Q: The target is a gamma-glutamylcyclotransferase family protein from Fangia hongkongensis: MGRTDLLFSYGTLQDEKVQISTYKRTLNGKKDSLSGYRLSVIKITNPEVVRLSGKKEHPALVFTGDKADLVFGMVFELDHVELLLTDKYEGHDYLREEVTLDSGKKAWIYVPKGEVDA

The starting binder is a nanobody: QVQLVESGGGLVQAGGSLRLSCAASRRTSSIDTMAWFRQAPGKEREFVAKIDWEEGYTTYGDSVKGRFTISRDKGKNTVYLQMDSLKPEDTAVYYCAAYEFDPYSYYYGQPTYWGQGTQVTVSS

Predicted structure:
């Protein structure tokens, strides 16, 4: 547990409007990527997330194990309270997991709760 | 829009080395990552290595890790594959590839652009 939790965002949490609503600040991020995953989409069930993001469908990570598969995103530093706020934003449709990014950094990602694609 | 041209392939004895080059066209693009793949006769195309263009982070396939090194020269729009300790199993057509990032879409997965390939043959 620490104040330096890293979040890899591949979706709407990159949007400054979503950041301000969720964390009451904008985040400084650095580009990174996640190998072995591809993106699909899921329909978001949380009406507040739909309202805030402006989108009914959000990206969803699907593990493939193929190192040629690549998802681009941004890495943000969060404190522990901010990580819990992220859990609230994501929690209806996603679960949190820790991964190693292509940079070697360990970061949290949000993956869909259920199966997305075969 | 982006053209990729490989060079440097050839015949080499097992244990030897080769260096492949892949030049990208001058056109400024949203290319984010460049990669090498290979395909041996009768086999599926196999990931070899990739490099983040801006930051230089690298990823290697398990069969080549520790023997191959991917690098890039941003000034020449060129990516390289240094292949050391070559084995007969490395015999294949090697393809350069590039991943395009579009900040207005959720890009994932497969390379957008492919080169024509260069043959590498490793004799025992």
């Amino acid at each position: 547990m620490g104040r330096t939790d890293l979040l890899f965002s591949y979706g709407t949490l990159q949007d400054e409007k979503v950041q301000i609503s969720t964390y009451k600040r904008t985040l400084n991020g650095k580009k990174d990527s996640l190998s072995g995953y591809r993106l699909s989409v899921i329909k978001i069930t949380n009406p507040e997330v739909v309202r805030l993001s402006g989108k009914k469908e959000h990206p969803a990570l699907v593990f493939t194990g193929d190192k040629a598969d690549l998802v681009f995103g941004m890495v943000f530093e969060l404190d522990h309270v901010e990580l819990l706020l992220t859990d609230k934003y994501e929690g209806h449709d996603y679960l949190r997991e820790e991964v190693t990014l292509d940079s070697g950094k360990k970061a949290w990602i949000y993956v869909p709760k259920g199966e997305v694609d075969a | 829009q982006v053209q990729l041209v490989e060079s440097g392939g050839g015949l080499v004895q097992a244990g030897g080395s080769l260096r492949l080059s892949c030049a990208a066209s001058r056109r400024t693009s949203s290319i984010d990552t460049m990669a090498w793949f290979r395909q041996a006769p009768g086999k599926e195309r196999e990931f070899v290595a990739k490099i983040d263009w801006e930051e230089g982070y690298t990823t290697y396939g398990d069969s080549v890790k520790g023997r191959f090194t991917i690098s890039r020269d941003k000034g020449k729009n060129t990516v390289y594959l240094q292949m050391d300790s070559l084995k007969p199993e490395d015999t294949a057509v090697y393809y350069c590839a590039a991943y395009e990032f579009d900040p207005y879409s959720y890009y994932y997965g497969q390379p957008t652009y492919w080169g024509q390939g260069t043959q590498v043959t490793v004799s025992s």

Where do they meet?

A: On target strands carrying Lys31, Ser35, Leu70 and Phe72, and on loops at Asp66 to Asp69 and Asp102 to Ser103. The nanobody uses all three CDR loops and some framework. Numbering is sequential along each chain, not an antibody scheme. All structures and binding effects here are model predictions, so experiments might disagree.

Q: The first trial makes Tyr57→Phe in the binder's CDR2, with Tyr106→Pro, Tyr108→Pro and Gln110→Arg in CDR3. On the target, Tyr57 touches Asp102 and Ser103; Tyr106 meets Gly11, Lys55 and Pro59; Tyr108 meets Arg38; and Gln110 hydrogen-bonds to Asp69. Say whether these substitutions raise predicted binding.

A: They do, and this becomes the reference, the design later trials build on. Arg110 forms salt bridges with target Asp66 and Asp69, Phe57 keeps its contacts, the prolines only graze the target, and binder Tyr107 reaches target Leu39. Charge pairing with the acidic loop plausibly helps, though no substitution is isolated.

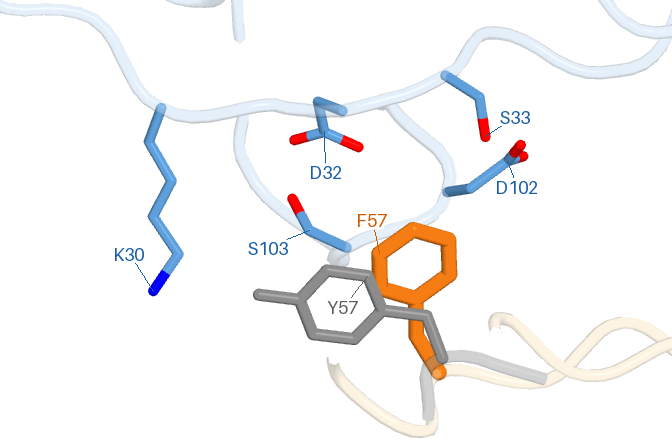
Tyr57→Phe, old side chain gray and new orange, with target Asp32, Asp102 and Ser103 in blue. Only one of the repeated predictions is pictured each time, with dashes for its possible hydrogen bonds; a bond that most other predictions lack is treated as absent in the text.

Q: Binder Phe101 rests on target Phe72, and binder Gly109 shares a backbone hydrogen bond with target Leu70. Is binding enhanced by Phe101→Tyr and Gly109→Leu, with Phe57→Leu and Arg110→Phe at the contacts just described?

A: No, predicted binding is greatly diminished, and no reliable pose emerges. Losing the Arg110 salt bridges may contribute.

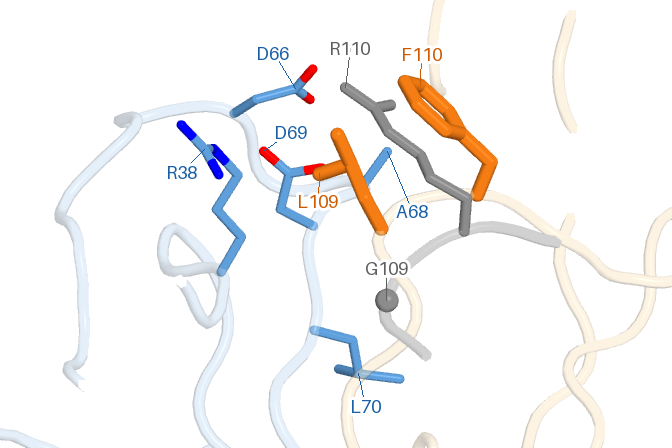
Gly109→Leu and Arg110→Phe, overlaid on the reference pose near target Asp66, Asp69 and Leu70.

Q: In CDR1, Asp32 pairs with target Lys31 and touches Phe72, while Thr33 touches target Leu70. In which direction do Asp32→Glu and Thr33→Met push binding, with Phe101→Val and Gly109→Arg on the same patch?

A: Downward, in the prediction. All four positions keep their partners, so the contacts don't explain the drop.

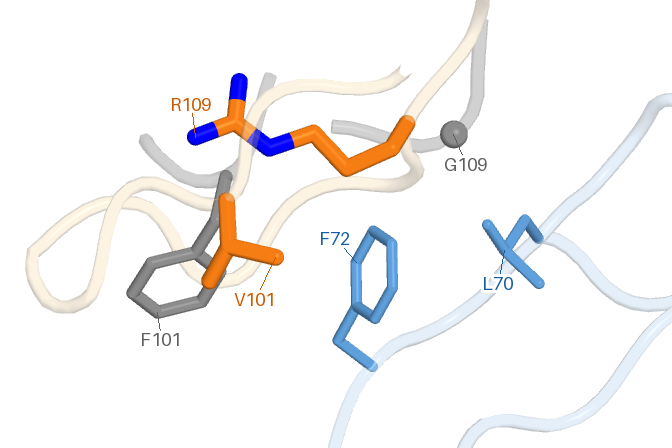
Gly109→Arg and Phe101→Val beside target Leu70 and Phe72.

Q: Binder Lys50 hydrogen-bonds to target Ser35 and the Lys67 backbone and, like binder Thr33, touches target Leu70. Pro108 grazes target Leu70 and Phe72, and Phe57 covers the target's Asp102 loop. Say whether Thr33→Asp, Lys50→Arg, Phe57→Ser and Pro108→Gly raise binding.

A: They don't; predicted binding falls steeply, with no dependable pose. A charge beside hydrophobic Leu70 and the loss of an aromatic ring are possible causes.

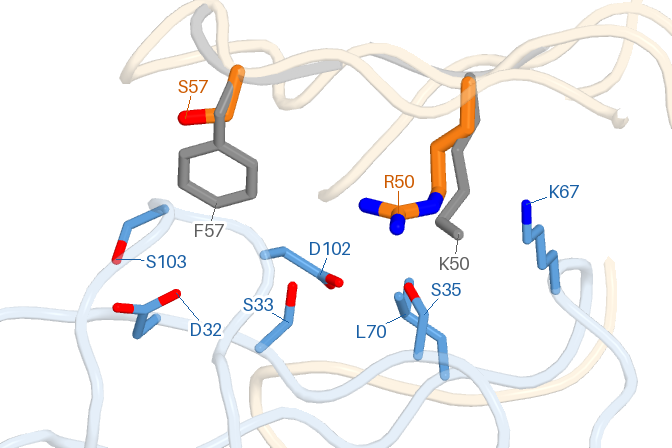
Lys50→Arg and Phe57→Ser, overlaid on the reference pose near target Ser35, Lys67 and Asp102.

Q: Asp52 in CDR2 pairs with target Lys31 in the starting design but has no stable partner in the reference. Is binding enhanced by Asp52→Ile?

A: No, modelled binding is diminished. Ile52 only brushes target Ser33 and Asp102, and binder Tyr107 loses target Leu39. The isoleucine apparently finds little hydrophobic surface in this setting.

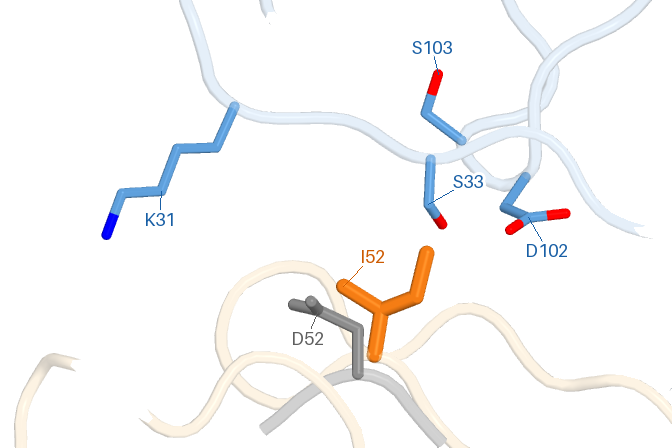
Asp52→Ile with target Lys31, Ser33 and Asp102.

Q: Binder Thr33 and Gly109 contact target Leu70, Tyr107 meets target Leu39, and Arg110 holds the acidic loop. Which way do Thr33→Phe, Tyr107→Glu, Gly109→Asp and Arg110→Gln push binding?

A: Sharply downward, as computed, leaving the pose uncertain. Adding acids while removing a positive charge probably suits target Asp66 and Asp69 poorly.

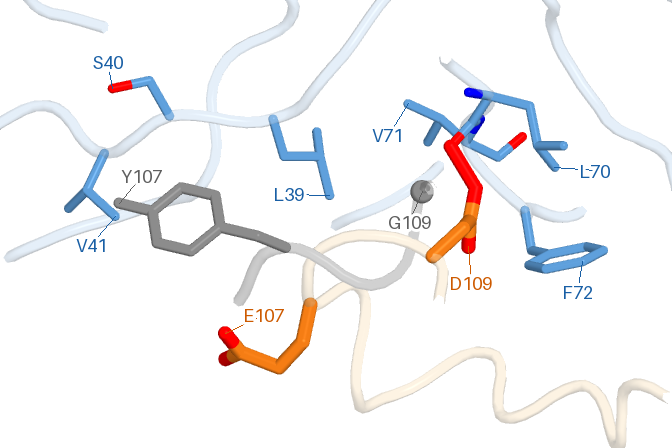
Gly109→Asp and Tyr107→Glu with target Leu39, Leu70 and Phe72.

Q: Say whether Phe57→Lys, Phe101→Val, Pro108→Ile and Arg110→His raise binding. The old residues meet the target's Asp102 loop, Phe72, the edge of Leu70, and Asp66 and Asp69, respectively.

A: They don't; expected binding is far lower, and the binder has no settled placement. Histidine is mostly neutral, so it probably cannot replace arginine's salt bridges, though the other changes may matter too.

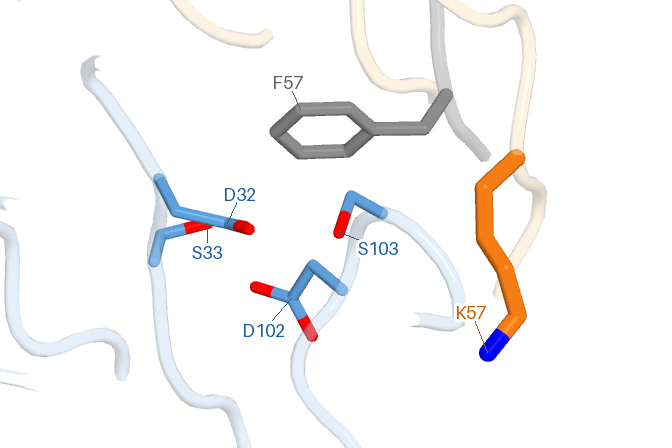
Phe57→Lys with target Asp32, Asp102 and Ser103.

Q: Binder Lys50 and Thr59 both contact target Lys67, Arg110 holds the same loop, and Phe101 meets target Phe72. Is binding enhanced by Lys50→Pro, Thr59→Leu, Phe101→Ile and Arg110→Asn?

A: No, it is predicted to be much diminished, without a trustworthy pose. Proline cannot make lysine's hydrogen bonds and asparagine lacks arginine's charge, so the hold on that loop likely suffers twice.

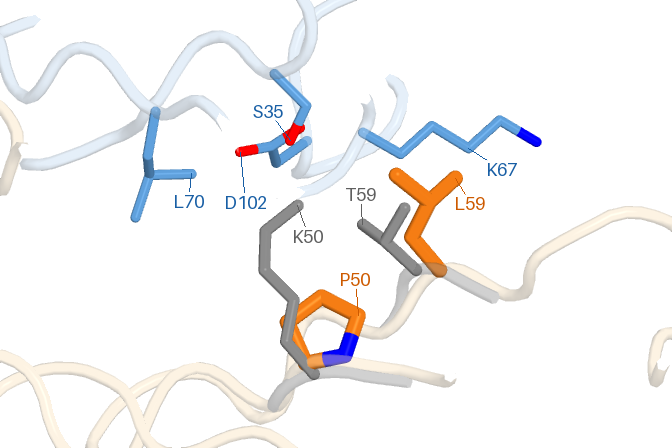
Thr59→Leu and Lys50→Pro, overlaid on the reference pose near target Ser35, Lys67 and Leu70.

Q: Binder Asp32 still has its salt bridge to target Lys31 and its contact with Phe72. In which direction does Asp32→Leu push binding?

A: Upward, by prediction, making this the reference. Leu32 gives up the salt bridge but stays against Phe72. Binder Thr33 gains target Phe72, and binder Pro108 gains target Leu39. Nonpolar cover for that aromatic ring seems worth more than the charge pair.

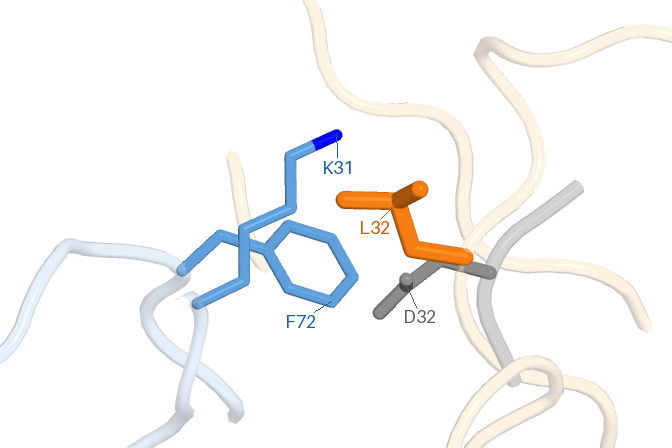
Asp32→Leu with target Lys31 and Phe72.

Q: Binder Tyr107 now only skims target Leu39 and Ser40. Say whether Tyr107→Phe raises binding.

A: It doesn't; predicted binding is about flat, so tyrosine stays. Phe107 sits more fully against both residues, but the hydroxyl appears to matter little.

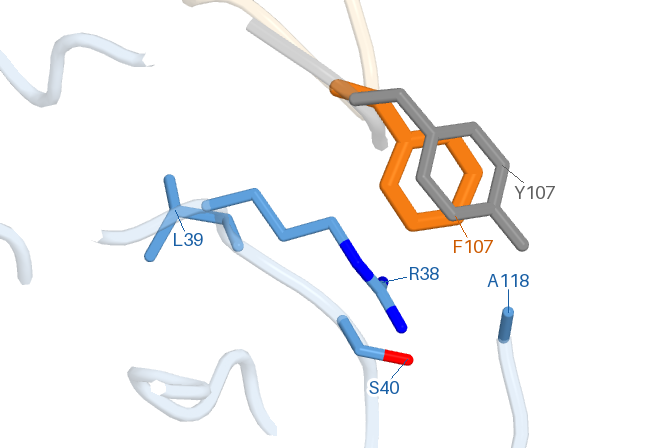
Tyr107→Phe with target Arg38, Leu39 and Ser40.

Q: Binder Thr33 lies against target Leu70 and Phe72. Is binding enhanced by Thr33→Ala?

A: No, computed binding is diminished. Ala33 hardly reaches either. Binder Phe57 gains target Asp32, but Tyr99 and Phe101 lose target Phe72, and Pro108 loses target Leu39. The smaller side chain probably leaves this patch underfilled.

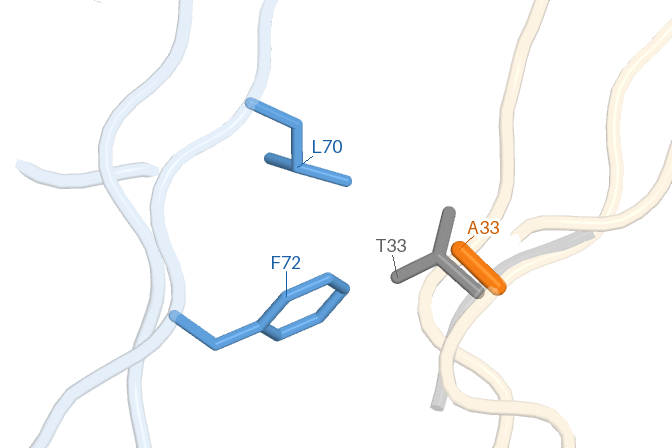
Thr33→Ala with target Leu70 and Phe72.

Q: Binder Tyr99 hydrogen-bonds to the target's Ala68 backbone and covers Leu70 and Phe72. Binder Glu100 grazes that Phe72, while Tyr107 and Pro108 adjoin target Leu39. Which way do Tyr99→Arg, Glu100→Leu, Tyr107→Glu and Pro108→Lys push binding?

A: Far downward in the model, which finds no convincing pose. Putting charges against hydrophobic surfaces is a likely cost.

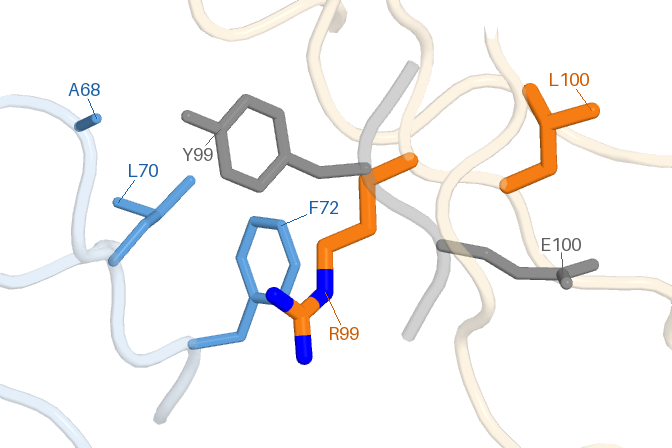
Tyr99→Arg and Glu100→Leu, overlaid on the reference pose near target Ala68, Leu70 and Phe72.

Q: Say whether Lys50→Arg, Phe101→Arg, Tyr107→Gly and Gly109→Lys raise binding. The old residues' target partners include Ser35, Phe72, Leu39 and Leu70, respectively.

A: They don't; they lower predicted binding. Arg50 keeps lysine's contacts, and Gly107 makes a backbone hydrogen bond with target Leu39. Lys109 leans on target Leu70 and Phe72 but loses the backbone bond, while Arg101 leaves Phe72 and approaches target Lys31. Binder Thr59 and Pro108 also lose contacts. Like-charge repulsion and the missing bond may both count.

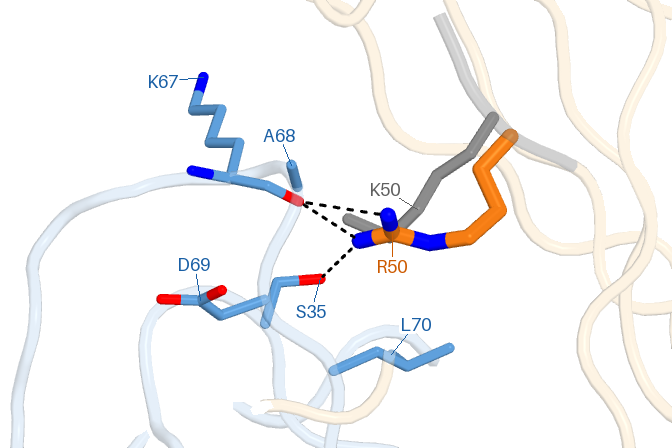
Lys50→Arg with target Ser35, Lys67 and Leu70.

Q: Binder Thr33, Tyr99 and Gly109 all meet target Leu70, and Thr59 touches target Lys67. Is binding enhanced by Thr33→Ala, Thr59→Ala, Tyr99→Thr and Gly109→Phe?

A: No, modelled binding is severely diminished, and the pose is unresolved. Shrinking three contacting side chains probably removes too much packing.

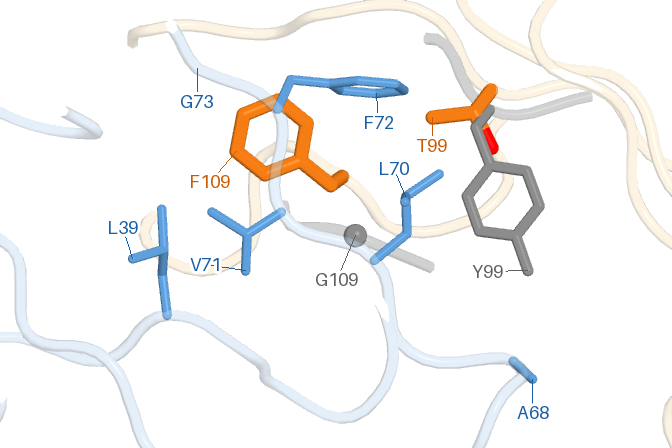
Gly109→Phe and Tyr99→Thr, overlaid on the reference pose near target Ala68, Leu70 and Phe72.

Q: Binder Asp52 still lacks a stable partner. In which direction does Asp52→Ile push binding with Leu32 present?

A: Downward again, as predicted by the model. Ile52 rests against target Asp102, presumably a poor match for a nonpolar side chain.

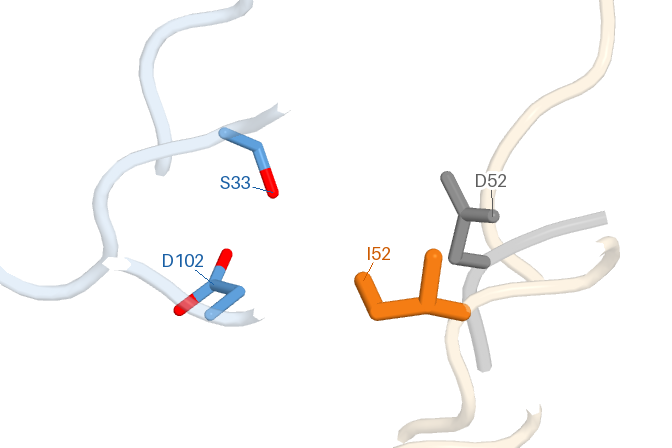
Asp52→Ile with target Ser33 and Asp102.

Q: Say whether Thr59→Tyr, Tyr99→Arg, Glu100→Ser and Gly109→Ile raise binding. Thr59 touches target Lys67, and the others border target Leu70 or Phe72.

A: They don't; computed binding drops heavily, with no clear pose. Every variant replacing Tyr99 fares this way, suggesting that its ring and hydrogen bond matter, although it is never changed alone.

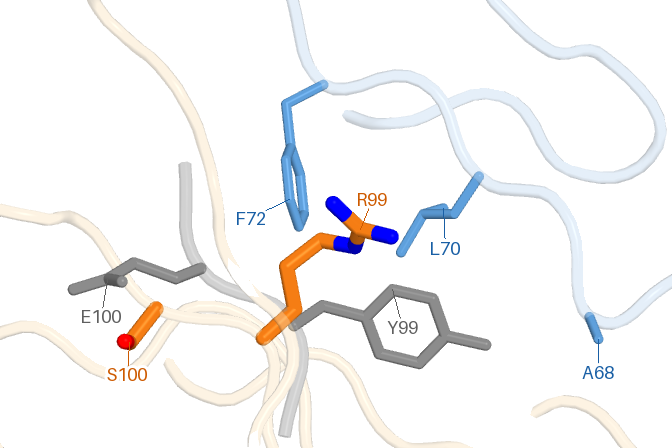
Tyr99→Arg and Glu100→Ser, overlaid on the reference pose near target Ala68, Leu70 and Phe72.

Q: Binder Thr33 touches target Leu70 and Phe72, while binder Asp52, Ser105 and Thr112 make no lasting contact. Is binding enhanced by Thr33→Ala, Asp52→Ile, Ser105→Asn and Thr112→Asn?

A: Yes, predicted binding is enhanced, and all four are kept. Ile52 now lies on target Leu70 and Phe72, which Ala33 only brushes. Binder Tyr107 gains target Phe72 as Tyr99 and Phe101 lose it, Phe57 gains target Asp32, and Pro108 loses target Leu39.

Thr33→Ala and Asp52→Ile each lower predicted binding alone, so alanine may open room for isoleucine to reach the hydrophobic patch. Neither asparagine makes a steady contact, but their contribution cannot be excluded.

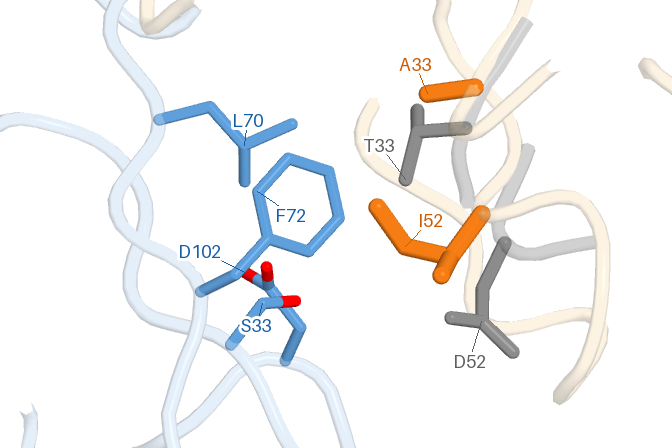
Thr33→Ala and Asp52→Ile with target Ser33, Leu70, Phe72 and Asp102.

Q: Which design is best overall?

A: That one, with a confident modelled interface and predicted binding far better than the start: QVQLVESGGGLVQAGGSLRLSCAASRRTSSILAMAWFRQAPGKEREFVAKIIWEEGFTTYGDSVKGRFTISRDKGKNTVYLQMDSLKPEDTAVYYCAAYEFDPYNPYPGRPNYWGQGTQVTVSS

It carries Asp32→Leu, Thr33→Ala, Asp52→Ile, Tyr57→Phe, Ser105→Asn, Tyr106→Pro, Tyr108→Pro, Gln110→Arg and Thr112→Asn.

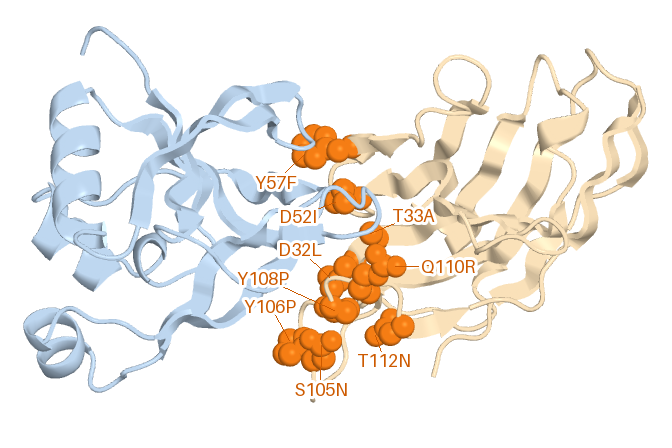
The final complex, target pale blue and binder pale orange, with side chains that differ from the start as orange spheres.

Q: What does this target want from a binder?

A: The predictions favor hydrophobic cover for target Leu70 and Phe72, supplied by binder Leu32, Tyr99, Tyr107 and Ile52, the last paired with a small Ala33. Only Leu32 shows its benefit as a single substitution.

Around the target's Asp66 to Asp69 loop, they favor complementary charges and hydrogen bonds. Binder Arg110 pairs with both aspartates, binder Asp62 pairs with target Lys67, and binder Lys50 and Tyr99 bond to the loop's backbone, with Phe37, Phe47 and Thr59 packed alongside. Binder Gly109 bonds to the target's Leu70 backbone, and an aromatic ring at binder position 57 covers target Asp102 and Ser103.

They disfavor Ala33 or Ile52 alone. Replacing binder Tyr99, Gly109 or Arg110, or adding charges around the hydrophobic patch, also goes with weaker predicted binding, though that evidence comes only from combined substitutions.